The starting design is a helical minibinder of 68 residues, modelled against a Holliday junction resolvase.

Target sequence: MRTVRFTVPGPPKGKARARTVRTRGGQTFSYTPEGTVLYENLIKISFSQTGERPFRAEEYLRVTIMAYYPVPKSTSKKKATEMVAGYIRPAKKPDIDNVIKSILDALNGVAYHDDTQVIAVTAEKRYGAEARVEVEISEI

Starting binder: MKSKFFKKIFEQIKKSPALTKLVLKNPKVLRLYVNLMEENGKEPIPMSEEEFEKELQELAEAIKREFQ

Co-folded model of the target and the binder:
Amino acid sequence: MRTVRFTVPGPPKGKARARTVRTRGGQTFSYTPEGTVLYENLIKISFSQTGERPFRAEEYLRVTIMAYYPVPKSTSKKKATEMVAGYIRPAKKPDIDNVIKSILDALNGVAYHDDTQVIAVTAEKRYGAEARVEVEISEI
Amino acid sequence: MKSKFFKKIFEQIKKSPALTKLVLKNPKVLRLYVNLMEENGKEPIPMSEEEFEKELQELAEAIKREFQ
């Protein structure tokens, strides 16, 4: 039973859709916003620096995600304490499903051969004194 | 740095405070990131091992200067 844990530093981010733009001439182009690419690279290196080998293609995987959102700068000390303690949760963007997608897509071909191996996902939003995403990948 | 590949990596690092922090704390992270970006590229980078190591060292020094 193998488990790998790692931390993605920085505020949780969702995966932006590839944008399709139409020129005046009627041509269309698709591109991925730079912010999405940079966050994906951060996720990949966060896993890679563990030194762990990718999970094998035949393994069933569970992924557990804890997303720690930054406390707004204007927050009172009392409220900030409650937020970090978990009494106030981030009902704000990015949505948890978008965070899940960012993590799973970025790890595809890096932590595991194919994200179809991921058969269970658990994810939560919290506030944290230090914004980050904690990730755990387990063989079932 | 002469290489477009290494210049692109420098710009990516400048745009990501989280990645910059990792690189500055652990020198091995930079090499891991460069290797990751090379593997994800679709075109091989025509460069000798000596040129690669020189560019990598210059990148490391440029990051230090930028984020001292």
């Amino acid at each position: 039973m193998r488990t790998v844990r790692f931390t993605v530093p920085g505020p949780p981010k969702g995966k932006a859709r590839a944008r399709t733009v139409r020129t005046r001439g009627g041509q269309t182009f698709s591109y991925t916003p730079e912010g999405t690419v940079l966050y994906e690279n951060l996720i990949k290196i966060s896993f890679s620096q563990t030194g762990e080998r990718p999970f094998r293609a035949e393994e069933y995987l569970r992924v557990t995600i804890m997303a720690y959102y930054p406390v707004p700068k204007s927050t009172s000390k009392k409220k900030a304490t409650e937020m970090v303690a978990g009494y106030i949760r981030p009902a704000k963007k990015p949505d948890i499903d978008n965070v899940i997608k960012s993590i799973l897509d970025a790890l595809n071909g890096v932590a595991y051969h194919d994200d179809t191996q991921v058969i269970a996902v658990t994810a939560e939003k919290r506030y944290g004194a230090e914004a980050r995403v904690e990730v755990e990948i387990s063989e079932i | 740095m002469k290489s477009k590949f290494f210049k692109k990596i420098f710009e990516q690092i400048k745009k990501s405070p989280a990645l910059t922090k990792l690189v500055l704390k652990n020198p091995k992270v930079l090499r891991l990131y460069v290797n990751l970006m090379e593997e994800n590229g679709k075109e091989p980078i025509p460069m000798s091992e000596e040129e690669f190591e020189k560019e990598l060292q210059e990148l490391a020094e440029a990051i230090k200067r930028e984020f001292q």

The binder lies mainly along a target helix running from Glu34 to Gln49. Its first helix meets target Glu34 and Leu38, its second reaches Pro9, Leu42 and Glu130, and its third covers Asn41, Lys44, Ile45 and Gln49. Every structure here, and every gain, loss or neutral effect, is a computational estimate rather than a measurement. Each mutant is built on the best binder so far, called the template.

Binder Met37 grazes target Asn41, while binder Glu38 and Leu56 make no lasting contact. Would M37Q, E38M and L56V make the binder better? Probably not; it looks unchanged. The binder sits differently, with none of the new side chains engaging the target, and the template stays.

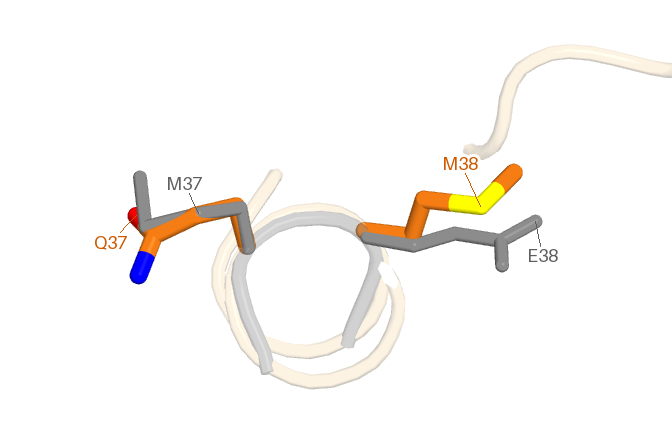
M37Q and E38M, with the old binder laid onto the new pose; close-ups show old side chains in gray, new ones in orange and any target residues in blue. These views use one predicted model apiece and draw its polar contacts as dashes; the discussion ignores those that don't recur across predictions.

Binder Tyr33 hydrogen-bonds to target Asn41 and rests against it and Ile45, while binder Asn40 brushes target Lys44. Would Y33S with N40G hurt how this binder sticks? Yes, it's predicted to hurt. No reliable binding position emerges. Serine may be too short to replace the ring, and glycine may loosen the third helix.

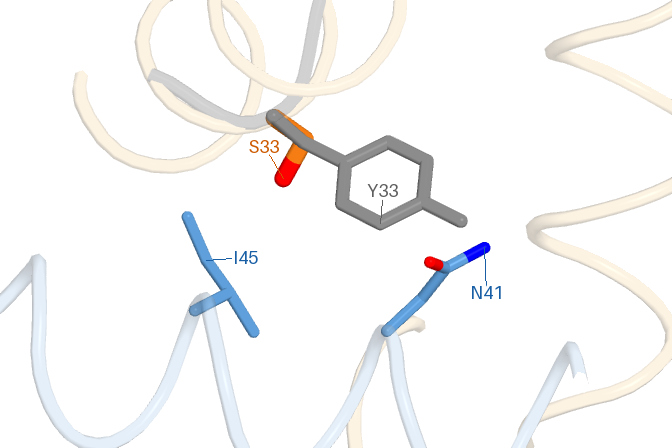
Y33S, overlaid on the earlier pose, with target Asn41 and Ile45.

Binder Gln12 touches target Leu38, binder Leu32 meets target Gln49, and binder Tyr33 holds target Asn41 and Ile45. If Q12W, L32M and Y33L went in, would the complex be more or less stable? Less stable, by prediction, and its arrangement is uncertain. Leucine cannot supply tyrosine's hydrogen bond, though any of the three changes could be responsible.

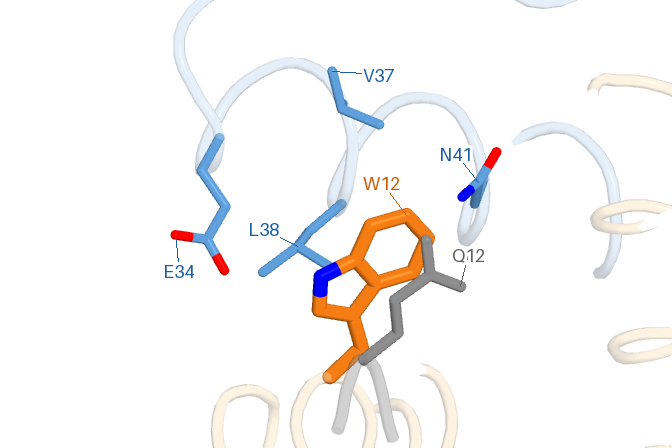
Q12W with target Glu34, Val37, Leu38 and Asn41.

Binder Ala18 nestles against target Pro9 and Leu42, binder Leu22 against Pro9, and binder Leu36 against target Lys44. Are A18M, L22Q and L36D tolerated without loss of affinity? No, predicted affinity falls. The mutant finds no clear placement. Enlarging the alanine while making two leucines polar or charged may spoil the nonpolar packing.

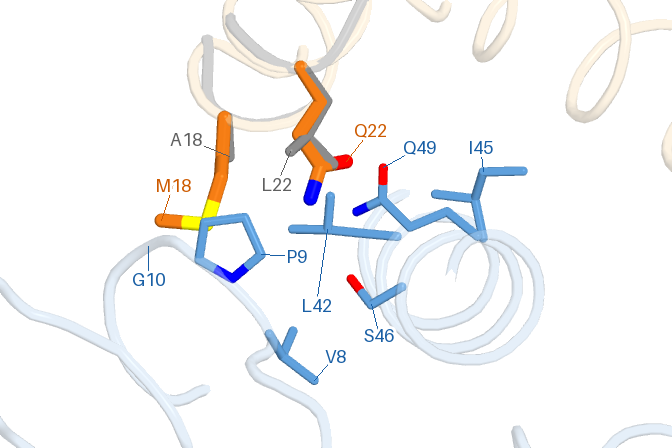
L22Q and A18M, overlaid on the earlier pose, near target Pro9, Leu42, Ile45 and Gln49.

Leu19, in the binder's second helix, lightly touches target Leu42 and Ile45. Is complex formation favoured or disfavoured by L19Y? Disfavoured, in the model. The new contacts are uncertain, but a large ring may fit poorly beside these aliphatic side chains.

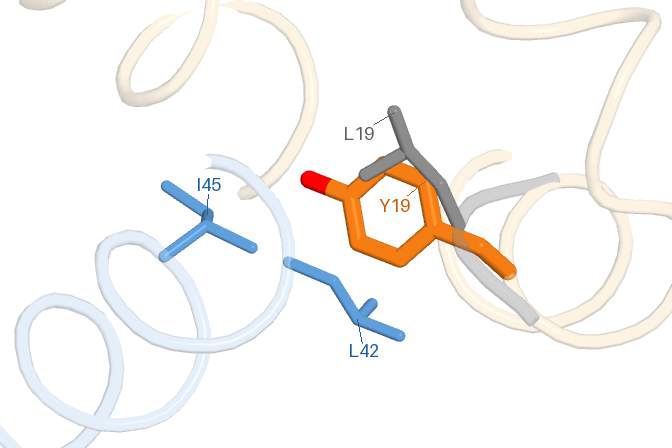
L19Y, overlaid on the earlier pose, with target Leu42 and Ile45.

Binder Gln12 and Lys15 both lean on target Leu38, and the lysine forms a salt bridge with target Glu34. Would Q12K and K15E make the binder better? Probably not; it looks worse. It has no well-defined position. Glutamate at 15 could repel target Glu34, although that change is not tested alone.

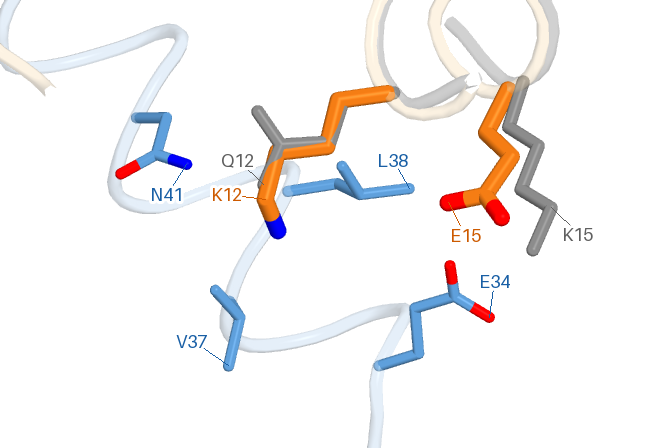
K15E and Q12K, overlaid on the earlier pose, near target Glu34 and Leu38.

Would Y33I, replacing the binder ring that contacts target Asn41 and Ile45, hurt binding? Yes, it's expected to hurt. The binder cannot be placed with confidence. This lone change suggests that hydrophobicity is not enough at 33, since isoleucine offers neither a flat face nor a hydrogen-bonding group.

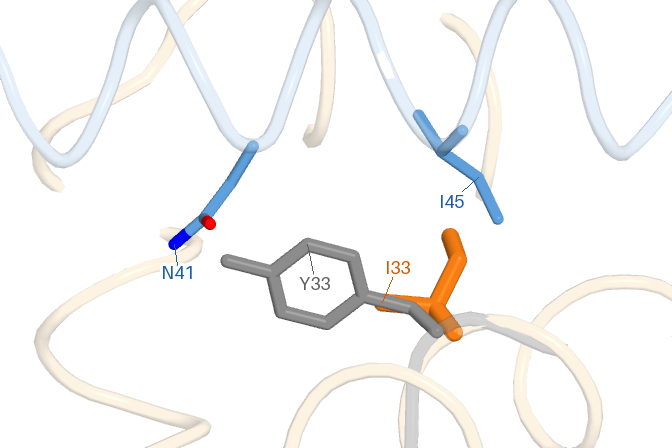
Y33I, overlaid on the earlier pose, with target Asn41 and Ile45.

If Y33R and N40L replaced the binder side chains that hold target Asn41 and Ile45 and skim Lys44, would the complex be more or less stable? Less stable, as modelled. Its geometry is unresolved. Arginine can donate hydrogen bonds but may be too long and flexible here; the leucine's share is unknown.

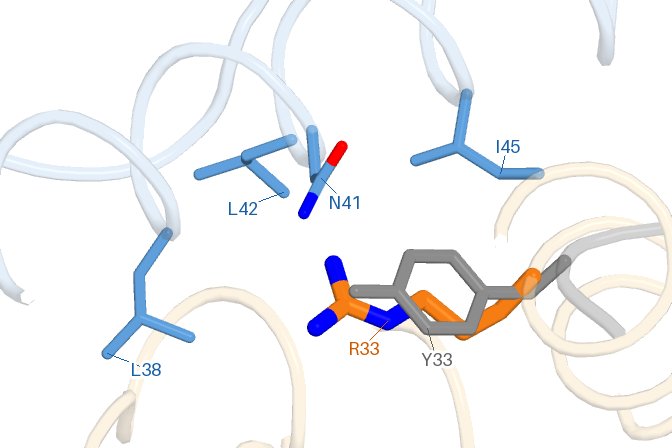
Y33R with target Leu38, Asn41, Leu42 and Ile45.

Binder Leu19 just reaches target Leu42 and Ile45, as binder Asn40 does target Lys44. Are L19F and N40H tolerated without loss of affinity? No, computed affinity drops. No dependable fit appears. As with tyrosine, an aromatic ring at 19 may crowd the site, though the accompanying change prevents firm attribution.

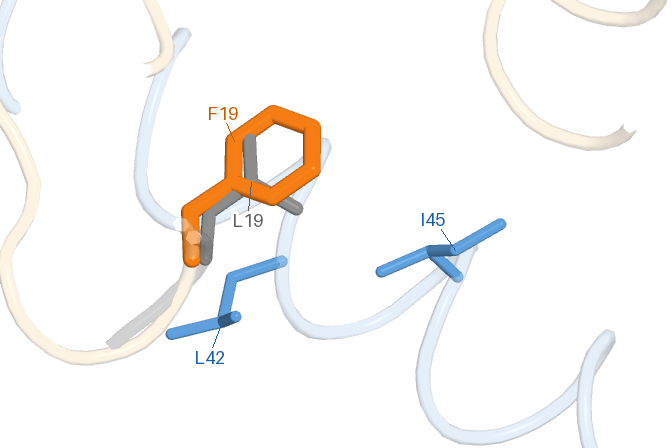
L19F, overlaid on the earlier pose, with target Leu42 and Ile45.

Is complex formation favoured or disfavoured by M37E, which replaces the binder methionine grazing target Asn41? Neither; it is predicted to be about the same. The binder shifts, and its Glu37 faintly touches target Pro11. With glutamine also tolerated, this position seems to contribute little. The starting design remains the template.

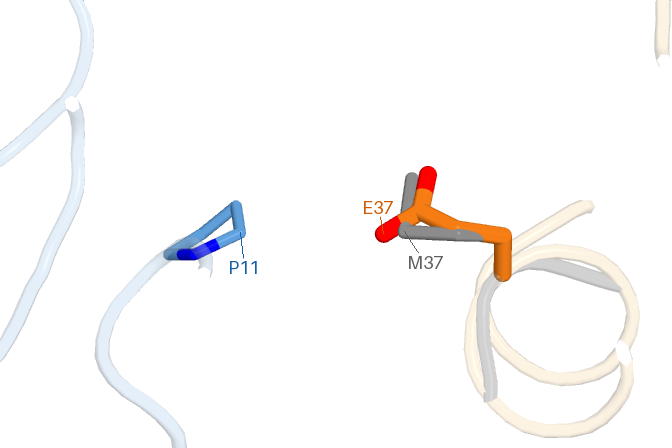
M37E with target Pro11, the old binder laid onto the new pose.

Binder Leu22, in the second helix, rests on target Pro9. Would L22I make the binder better? Probably not; it looks worse, and where it sits becomes unclear. Isoleucine is the same size but branches nearer the backbone, so shape or helix preference may matter here.

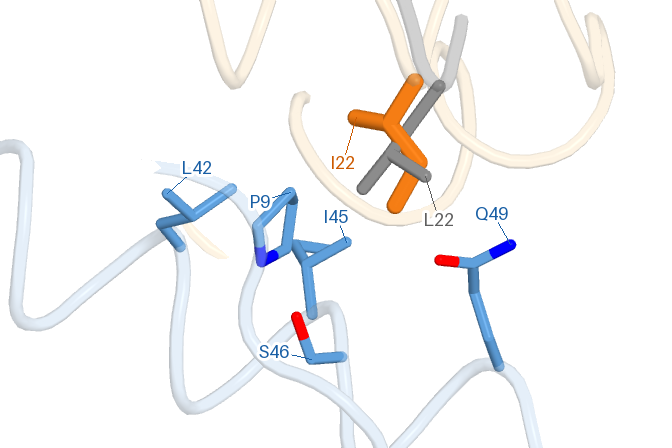
L22I with target Pro9, Leu42, Ile45, Ser46 and Gln49.

Asn26, in a binder loop, has no regular partner, whereas binder Tyr33 engages target Asn41 and Ile45. Would N26D and Y33H hurt how this binder sticks? No, they are predicted to help, and by a large margin. Binder His33 keeps the hydrogen bond and packing with target Asn41 but no longer leans on Ile45, and binder Asp26 brushes target Gln49. Binder Gln12 gains a hydrogen bond to target Glu34, and binder Val29 and Leu32 settle on target Ile45. Packing is lost between binder Lys15 and target Glu34 and Leu38, and between binder Leu32 and target Gln49. The smaller ring may let the third helix seat better, but neither change is isolated. Both enter the template.

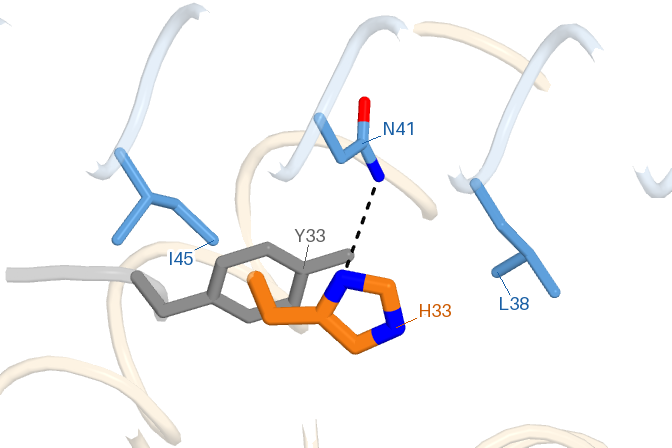
Y33H with target Leu38, Asn41 and Ile45.

Binder Gln12 hydrogen-bonds to target Glu34 and touches Leu38, while binder His33 hydrogen-bonds to target Asn41. If Q12N and H33F went in, would the complex be more or less stable? Far less stable, by prediction, with no trustworthy arrangement. Phenylalanine lacks the ring nitrogens and asparagine has less reach, so both hydrogen bonds may be lost.

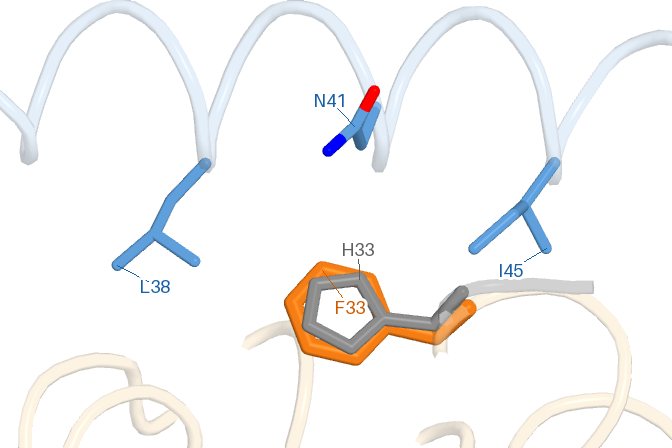
H33F with target Leu38, Asn41 and Ile45.

In this template, binder Lys21 has no lasting partner and binder Asp26 skims target Gln49. Are K21N and D26Y tolerated without loss of affinity? No, predicted affinity declines. Binder Tyr26 lies against target Gln49 and binder Asn21 stays unengaged, while binder Leu19 loses its packing with target Leu42. A closer contact at the edge may come at the expense of the nonpolar centre.

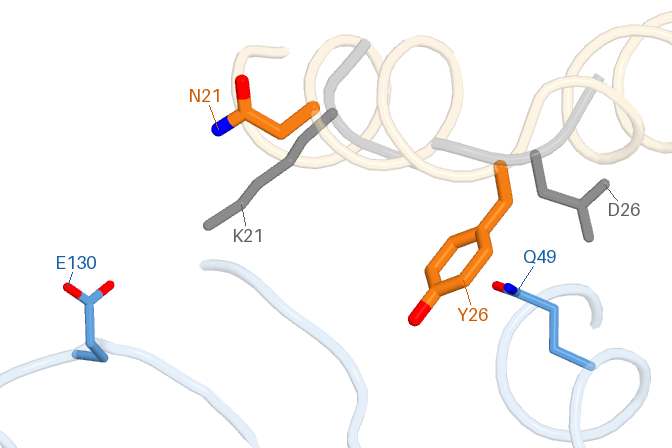
D26Y and K21N with target Gln49 and Glu130.

Along the third helix, binder Lys28 is free of the target, binder Val29 presses on target Ile45 and Gln49, and binder Asn40 grazes target Val37. Is complex formation favoured or disfavoured by K28S, V29A and N40H? Favoured, in the model. Binder Ser28 remains free, Ala29 only skims the valine's former partners, and His40 rests on target Val37. Binder Leu22 adds packing with target Leu42 and Ile45, perhaps because alanine leaves it room. The changes cannot be credited separately, and all three join the template.

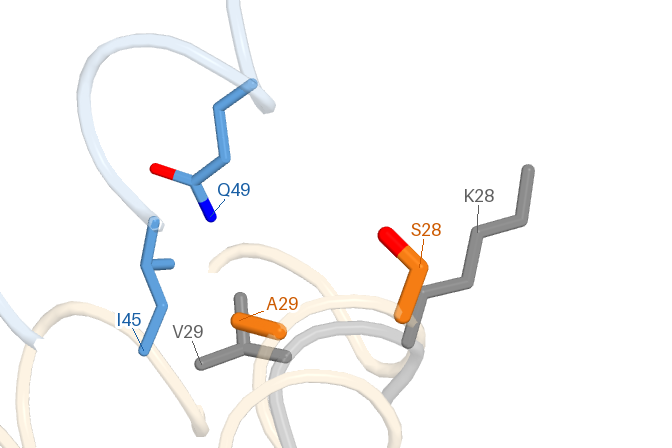
V29A and K28S with target Ile45 and Gln49.

Binder Asp26 brushes target Gln49, binder Ala29 skims target Ile45 and Gln49, and binder Leu36 lies on target Asn41 and Lys44. Would D26L, A29L and L36F make the binder better? Probably not; it looks far worse. No convincing placement is found. The added bulk may hold the third helix off the target, though no single change can be blamed.

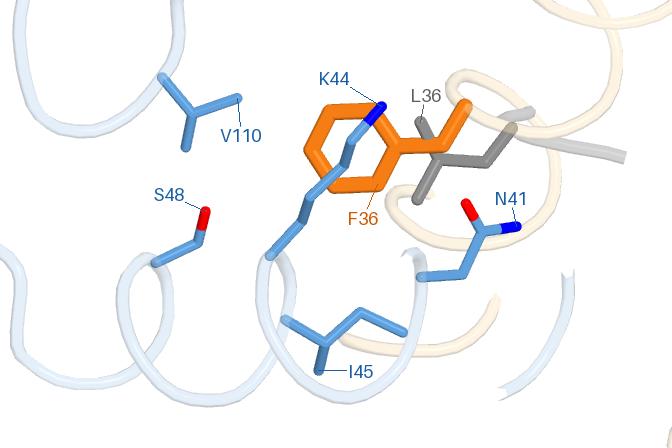
L36F with target Asn41, Lys44, Ile45, Ser48 and Val110.

Binder Ile13, in the first helix, makes no lasting contact with the target. Would I13V hurt binding? No, it's expected to help. Binder Val13 also stays off the target, while binder His33 gains packing with target Ile45. The contacts do not explain how, so the effect is presumably indirect. The change is kept.

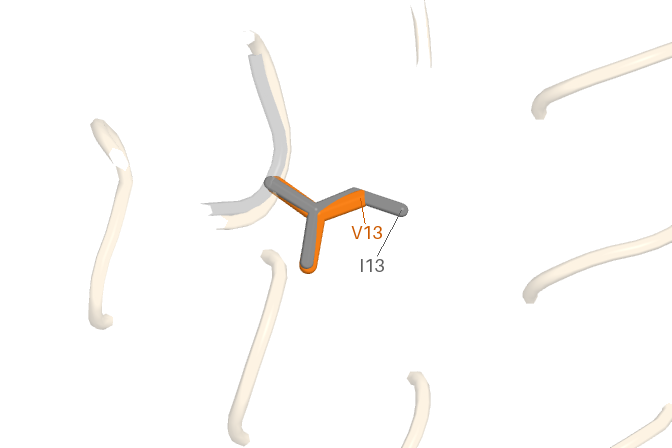
I13V, with no target residue near enough to draw.

The best design carries I13V, N26D, K28S, V29A, Y33H and N40H. It is predicted to be far better than the start, with a confidently modelled interface.

Final binder: MKSKFFKKIFEQVKKSPALTKLVLKDPSALRLHVNLMEEHGKEPIPMSEEEFEKELQELAEAIKREFQ

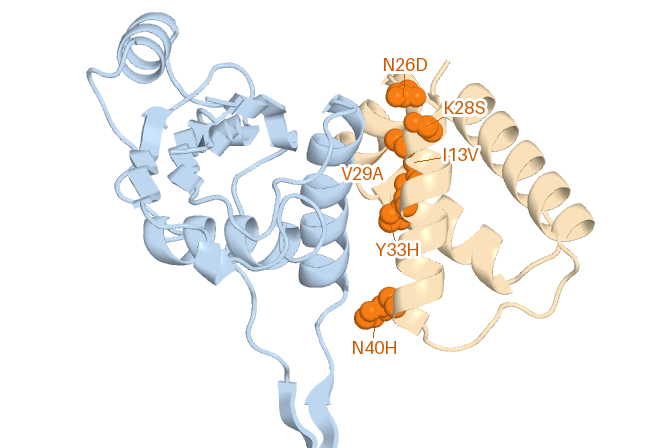
The final complex, with the target in pale blue, the binder in pale orange and side chains that differ from the start as orange spheres.

The predictions favour a binder that covers target Pro9, Leu42 and Ile45 with aliphatic side chains, here Ala18, Leu19, Leu22 and Leu32, and lays Leu36 across target Asn41 and Lys44. At binder position 33 they favour a ring that hydrogen-bonds to target Asn41, with histidine in the best designs. Around this centre, binder Gln12 hydrogen-bonds to target Glu34, binder Lys21 forms a salt bridge with target Glu130, and binder His40 covers target Val37. Smaller side chains seem to suit binder position 13 and, less certainly, 29. The predictions argue against aromatic rings at 19, isoleucine at 22, and side chains at 33 that lack either the ring or the hydrogen bond. On the weaker evidence of combined changes, they also discourage acidic residues at 15 and 36 and extra bulk at 26, 29 and 36.